User: The target is a chromosome segregation ATPase from Nostocales.

Target sequence: MPPIQPVEPSLQPPVNGNWYLLSVRSKKRELFLKYLELAITQNNLRELILQVQIPQESVYEDIVLVNLSNFKTAYTFLQKVDCFQNIERKPLQSEQVTRMLASKQK

Starting antibody Fv, numbered sequentially along each chain: VH: EVQLQESGPSLVKPSQTLSLTCSVTGDSITSKFRSWIRKFPGNKLEYMGYINYSGSTNYHPSLKSRISITRDTSKNQYYLQLNSVTTEDTATYYCASGVLEVWGAGTTVTVSS VL: DIVLTQSPATLSVTPGDSVSLSCRASQSVEKAFHWYQQKSHESPRLLIKYASTLASGIPSRFSGSGSGTDFTLSINSVETEDFGMYFCQQFFSSSDTFGGGTKLEIK

Backbone model:
């Protein structure tokens, strides 16, 4: 597999999943991501939680984007991850994900 | 199997910049936090900083003015740059993945005239 | 920074002894806490993750307990391969820190 581009990504969607908007406790995004990574490895969830991405704009400071192969099953695990707050059941559109992840320096 | 390997110079002169590479195989470097840690003579470990999924970085406060962690996703590598080194930067440098679950073998860097 | 204080600094034991190593955090790190072993000339090896979960491939004679500020690594019946350095790590804050280490050595 070729490596992912070095510049802040235009997201390449994974093959088998949909993107969802996940919110975390205020100011706890980095801690949540550490807990999530441990949960994924501990419970072998890589086939369920396919990708994790972080929107760059400060308005999204408590938002994580997750690509899930099965929302209902993933939710069972995600709600147990410390600092988790909520996940929107309606998937995001590809264009919305691309816009949220765009890296733009001003 | 995920493997990490550090590479770079073993000797750096004071006031120069230390540059190290971590090559990752078996995993995409954007899938996890990618960290640099060092072990000083006397067995003290210092967490230097990380680059996260989005490419944002976080650095130990004592190093913030002189450290840079970057990546090249096309090469599946990430990098440590430490400016203005002194003999106190003599250490074994490790790259590590995630919440430090997988470590490289380490590379010893001596800072000496 | 969250300071992790490990004790004792050195622990001299005979194979077959059971031991406990302590790590105290200067403020609560909840369970965002790992234990590592480092043998001479090797990289650190994850032993216990999330304060109490045994890492893959680690013998069951190792166990971890605690949350918040007081953490313990226990080794039931030390084997000769267990001698080396042990480090605790917190990842609760954005500035991860390590304890000063405990050297486990043969008496």
């Amino acid at each position: 597999m070729p490596p992912i581009q070095p510049v802040e990504p235009s997201l390449q969607p994974p093959v088998n999943g949909n993107w969802y908007l996940l919110s975390v406790r205020s100011k706890k995004r980095e801690l949540f991501l550490k807990y999530l990574e441990l949960a994924i490895t501990q419970n072998n969830l890589r086939e369920l939680i396919l990708q994790v991405q972080i929107p760059q704009e400060s308005v999204y400071e408590d938002i994580v984007l997750v690509n899930l192969s099965n929302f209902k099953t993933a939710y069972t695990f995600l709600q147990k991850v410390d600092c988790f707050q909520n996940i929107e059941r309606k998937p995001l559109q590809s264009e919305q994900v691309t816009r949220m992840l765009a890296s733009k320096q001003k | 199997e995920v493997q990490l390997q550090e590479s770079g110079p073993s000797l750096v002169k004071p006031s120069q910049t230390l540059s190290l590479t971590c090559s990752v195989t078996g995993d995409s470097i954007t899938s996890k936090f990618r960290s640099w840690i060092r072990k000083f003579p006397g067995n003290k470990l210092e967490y230097m900083g990380y680059i996260n999924y989005s490419g944002s970085t976080n650095y130990h406060p004592s190093l913030k003015s002189r450290i840079s962690i970057t990546r090249d996703t096309s090469k599946n590598q990430y990098y440590l740059q430490l400016n203005s080194v002194t003999t106190e930067d003599t250490a074994t440098y490790y790259c590590a993945s995630g919440v430090l679950e997988v470590w490289g073998a380490g590379t010893t860097v001596t800072v000496s005239s | 920074d969250i300071v992790l204080t490990q004790s004792p600094a050195t622990l001299s034991v005979t194979p077959g002894d059971s031991v406990s190593l302590s790590c105290r955090a200067s403020q609560s790190v909840e369970k965002a806490f790992h234990w590592y072993q480092q043998k001479s000339h090797e990289s650190p090896r994850l032993l216990i993750k999330y304060a109490s979960t045994l890492a893959s491939g680690i013998p069951s004679r190792f166990s971890g307990s605690g949350s918040g500020t007081d953490f313990t690594l226990s080794i039931n019946s030390v084997e000769t391969e267990d001698f080396g350095m042990y480090f605790c790590q917190q990842f609760f804050s954005s500035s991860d820190t390590f304890g000063g280490g405990t050297k486990l050595e043969i008496k």

Expert: All structures and outcomes here are predictions rather than measurements, and real binding may differ.

User: The first trial combines heavy T30S and K32L in CDR-H1 with light S93T in CDR-L3. What happens?

Expert: Predicted binding is stronger, and this becomes the baseline. Heavy K32 sits near the target's positive R46. In a shifted pose, heavy L32 keeps the packing against target E37, adds a backbone hydrogen bond there and reaches target V52. Heavy S30 only brushes the target, while light T93 retains a backbone hydrogen bond to target K34. Relieving charge repulsion plausibly helps, though no edit is isolated.

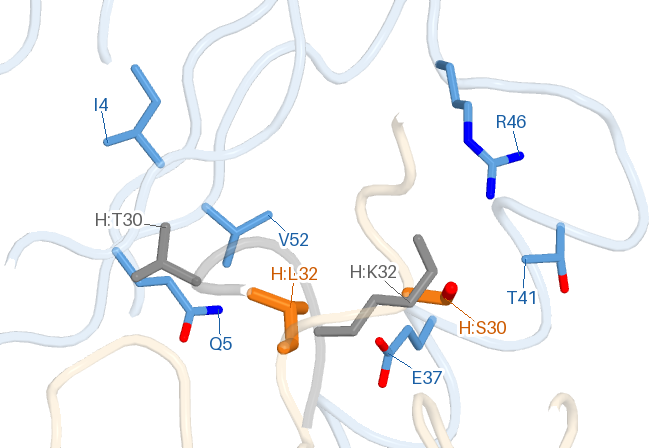
Heavy K32L and T30S near target E37, R46 and V52, with old side chains gray, new ones orange and target residues blue. The close-ups each come from a single predicted structure, whose polar contacts are dashed; only those that persist from model to model count as bonds in the text.

User: What about heavy L32N?

Expert: The modelled interaction gets much weaker, so leucine stays. The antibody can no longer be placed reliably, suggesting that polar asparagine cannot replace leucine's packing against target E37 and V52.

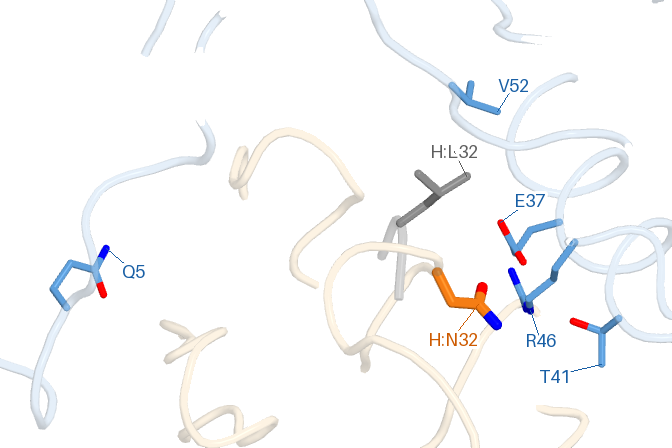
Heavy L32N beside target E37 and V52.

User: And heavy D27Y in CDR-H1 with heavy Y50F in CDR-H2?

Expert: The pair is computed to be highly unfavorable and is dropped. No dependable pose emerges. Phenylalanine lacks the hydroxyl with which heavy Y50 can hydrogen-bond to target E30, while heavy D27Y replaces a small acid against target P2 with a bulky ring. Either could be responsible.

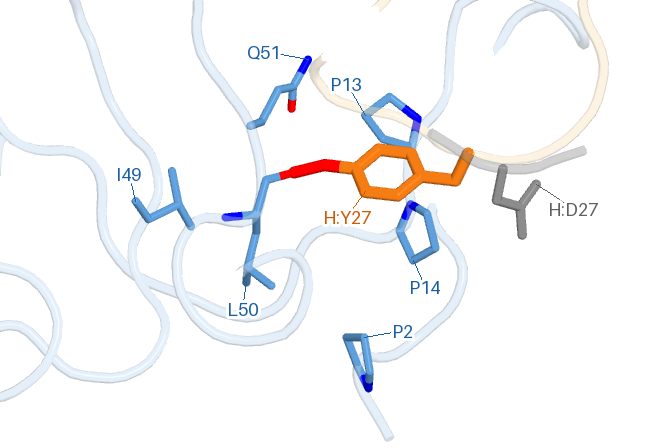
Heavy D27Y near target P2, L50 and Q51.

User: How do light Y50R in CDR-L2 and light F91S in CDR-L3 fare?

Expert: Predicted binding is far weaker, and the baseline stands. Both original rings rest against target Y35 and L38, with light F91 also contacting target K34. Losing that hydrophobic cover may be costly, but the variant's placement is too uncertain to show new contacts.

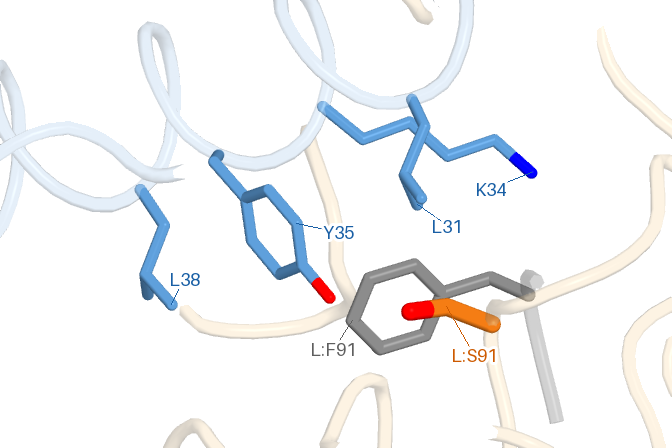
Light F91S with target K34, Y35 and L38.

User: What does light Y50E do?

Expert: It is computed to be highly favorable and joins the baseline. Glutamate still lies against target Y35 and L38, although tyrosine's hydrogen bond to the Y35 backbone disappears. Elsewhere, heavy D27 gains a salt bridge with target R46, light F91 reaches target L31, and heavy E101 loses a hydrogen bond to target T41. The local contacts do not explain the gain, which may be indirect.

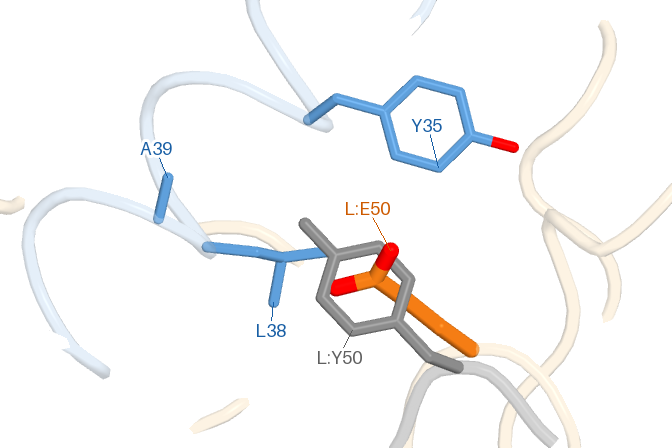
Light Y50E beside target Y35 and L38.

User: Suppose heavy L32N comes with light F92N in CDR-L3?

Expert: The modelled interaction gets far weaker, and neither is kept. Heavy N32 hydrogen-bonds to target E37 but loses leucine's contacts with target L33 and V52. Light N92 only grazes target L31, which phenylalanine covers. The pose moves, and the salt bridge to target R46 breaks. Since heavy L32N is already costly alone, the light edit's share is unclear.

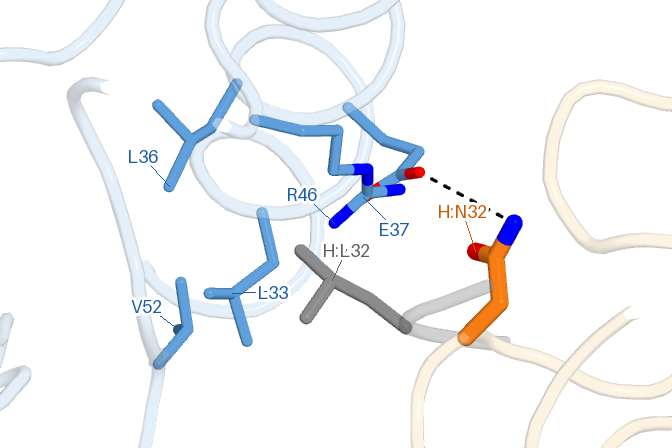
Heavy L32N among target L33, E37 and V52.

User: What about light A32M in CDR-L1 with light E50V?

Expert: Predicted binding is much weaker, so the baseline holds. Methionine reaches target L31, K34 and Y35, where alanine makes little contact, but valine loses Y35. As the antibody shifts, heavy L32 loses its backbone hydrogen bond to target E37 and its packing against target V52. Extra bulk on one side may unseat the other.

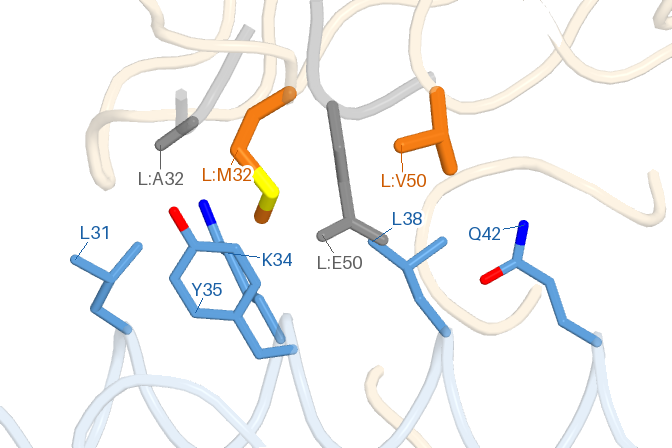
Light A32M and E50V near target L31, Y35 and L38.

User: And heavy E101D in CDR-H3?

Expert: This is computed to be very unfavorable, and glutamate remains. Despite its like charge near target E37, heavy E101 packs against target L38 and T41. Aspartate, one carbon shorter, hardly reaches T41, so length appears important. Heavy V99 also loses target K34, and heavy D27 loses target R46.

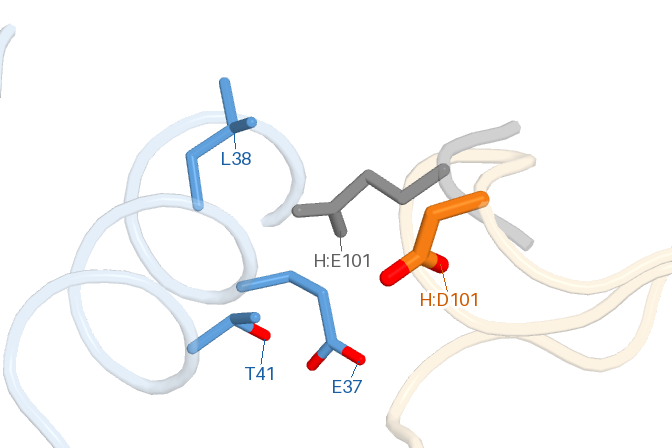
Heavy E101D with target E37, L38 and T41.

User: What follows from heavy S31N, S56F and G98D, one in each heavy CDR?

Expert: The modelled interaction gets much weaker, and all three are discarded. No reliable pose is found. Heavy S56F removes a hydroxyl suited to bonding with target Q56, and the other two positions border target E37, which might repel an added aspartate. Their effects cannot be separated.

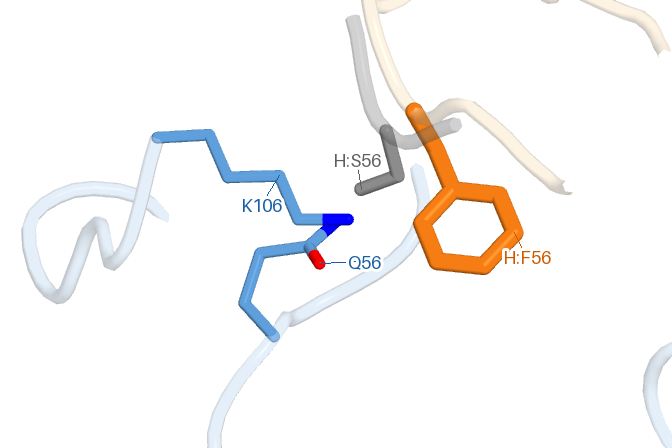
Heavy S56F near target Q56 and K106, with the variant overlaid on the baseline pose.

User: How about heavy N52F in CDR-H2?

Expert: Predicted binding is stronger, and the edit is carried forward. Asparagine only skims target I54, whereas phenylalanine packs against both I54 and target L33. The ring probably suits this hydrophobic patch better than an amide does.

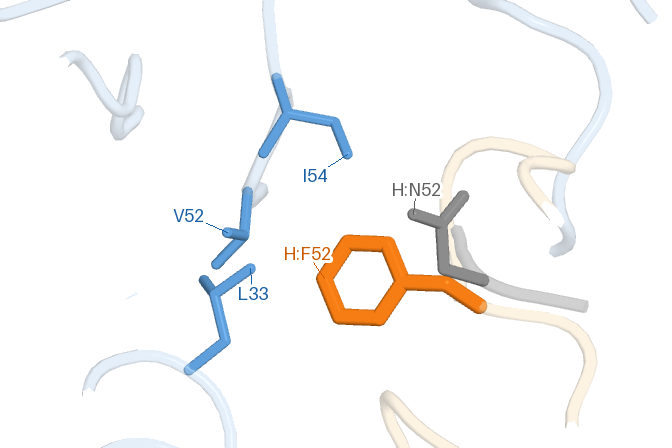
Heavy N52F beside target L33, V52 and I54.

User: And heavy S54T, in the same loop?

Expert: Predicted binding is about the same, so serine stays. A backbone hydrogen bond to target K104 gives way to faint contacts with target Q53, I54, Q56 and Q105, suggesting that the bond is dispensable.

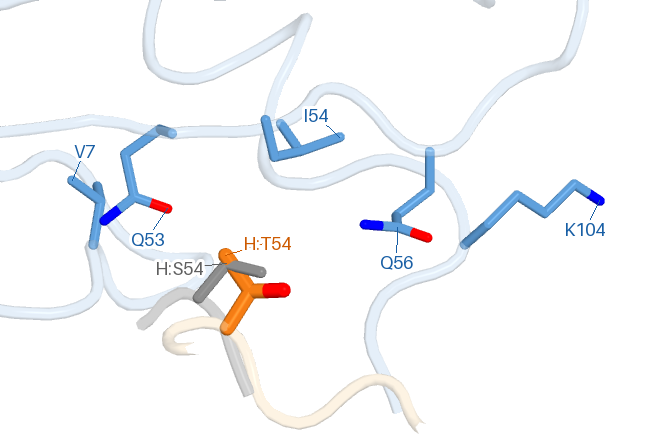
Heavy S54T near target Q53, I54, Q56 and K104.

User: What about heavy Y53D in CDR-H2, heavy G98Y in CDR-H3 and light S94R in CDR-L3?

Expert: Together they are computed to be strongly unfavorable and are not kept. Heavy Y98 gains packing against target K34 and a backbone hydrogen bond to target E37, and light R94 forms a salt bridge with target E30, where the originals make only glancing contact. However, heavy D53 loses tyrosine's contacts with target Q51 and V52, and heavy E101 loses target L38.

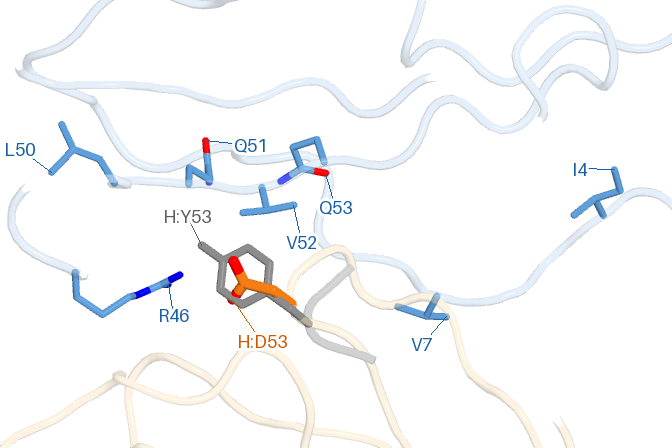
Heavy Y53D with target Q51 and V52.

User: What does heavy Y53D do alone?

Expert: The modelled interaction is essentially unchanged, and the baseline keeps tyrosine. Aspartate only brushes target V52, but heavy S28 gains a hydrogen bond to target R46, perhaps compensating. The previous trial's loss therefore probably involves heavy G98Y, light S94R or the combination.

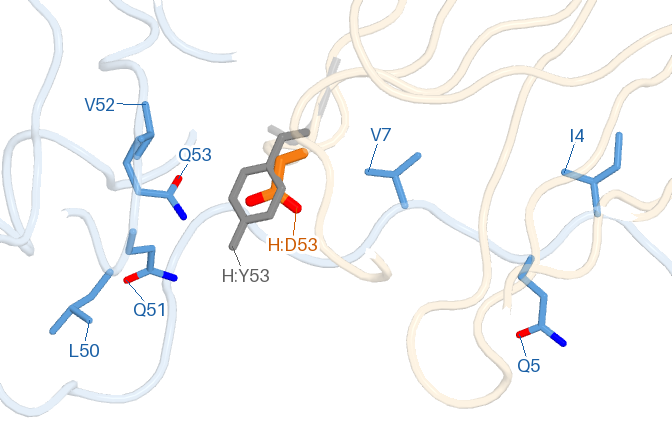
Heavy Y53D near target Q51, V52 and Q53.

User: And heavy S54E?

Expert: It is computed to be roughly neutral and is not adopted. Glutamate exchanges the backbone bond to target K104 for packing against target I54 and a hydrogen bond to target Q56. Heavy S56 loses its own bond to Q56, so the trade seems even.

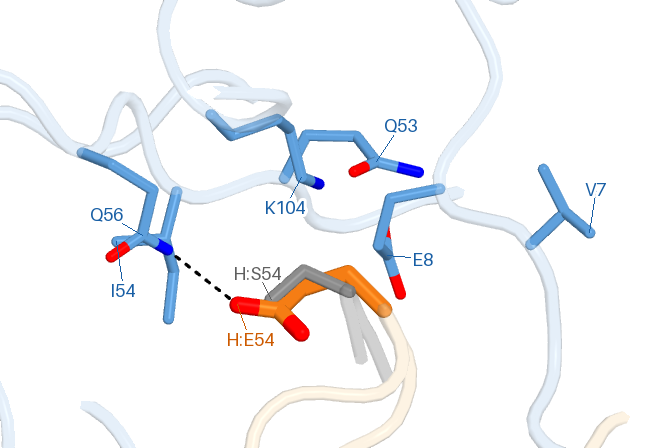
Heavy S54E beside target I54, Q56 and K104.

User: What about heavy I29T with heavy S31Y in CDR-H1?

Expert: The modelled interaction gets stronger, and both are kept. Heavy S31 scarcely meets target E37, whereas tyrosine rests against target T41, and heavy F52 now also reaches target V52. Heavy position 29 has no consistent target contact before or after. The new packing may explain the gain, though threonine could contribute through loop shape.

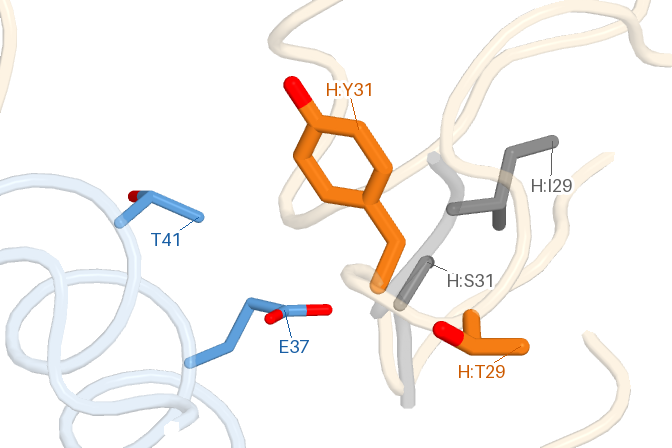
Heavy I29T and S31Y with target E37 and T41.

User: Which design comes out best, and what does this target want?

Expert: The best carries heavy I29T, T30S, S31Y, K32L and N52F with light Y50E and S93T, and its predicted binding is far stronger than the starting design's.

Final sequence: VH: EVQLQESGPSLVKPSQTLSLTCSVTGDSTSYLFRSWIRKFPGNKLEYMGYIFYSGSTNYHPSLKSRISITRDTSKNQYYLQLNSVTTEDTATYYCASGVLEVWGAGTTVTVSS VL: DIVLTQSPATLSVTPGDSVSLSCRASQSVEKAFHWYQQKSHESPRLLIKEASTLASGIPSRFSGSGSGTDFTLSINSVETEDFGMYFCQQFFTSSDTFGGGTKLEIK

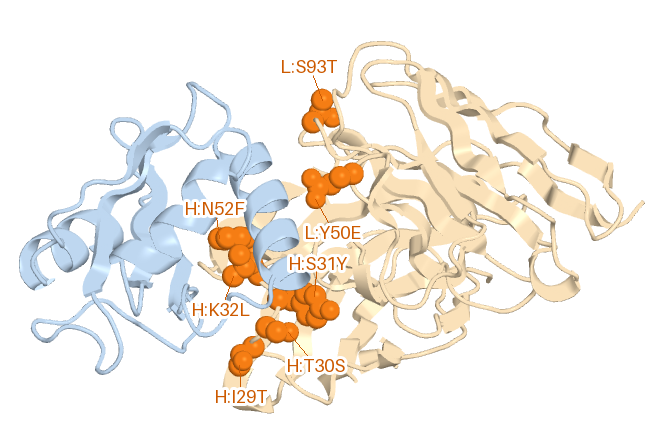
The final complex, with the target pale blue, the binder pale orange and side chains that differ from the start as orange spheres.

The predictions favor hydrophobic side chains along the target's E30 to Q42 helical stretch and the neighboring strand. Heavy L32, F33 and F52 cover the surface around target L33, E37 and V52, while light F91 and F92 cover target L31, Y35 and L38. Glutamate is favored at light 50 and heavy 101, both against target L38. Polar partners complete the modelled interface, with heavy Y50 bonding to target E30 and light D96 pairing with target K34.

Heavy 53 and 54 tolerate the single edits tried. The predictions argue against asparagine at heavy 32 and a shorter acid at heavy 101. Less certainly, since the evidence comes from combined edits, they also discourage lysine at heavy 32, replacing heavy G98, enlarging light A32 and removing the rings at light 91 and 92.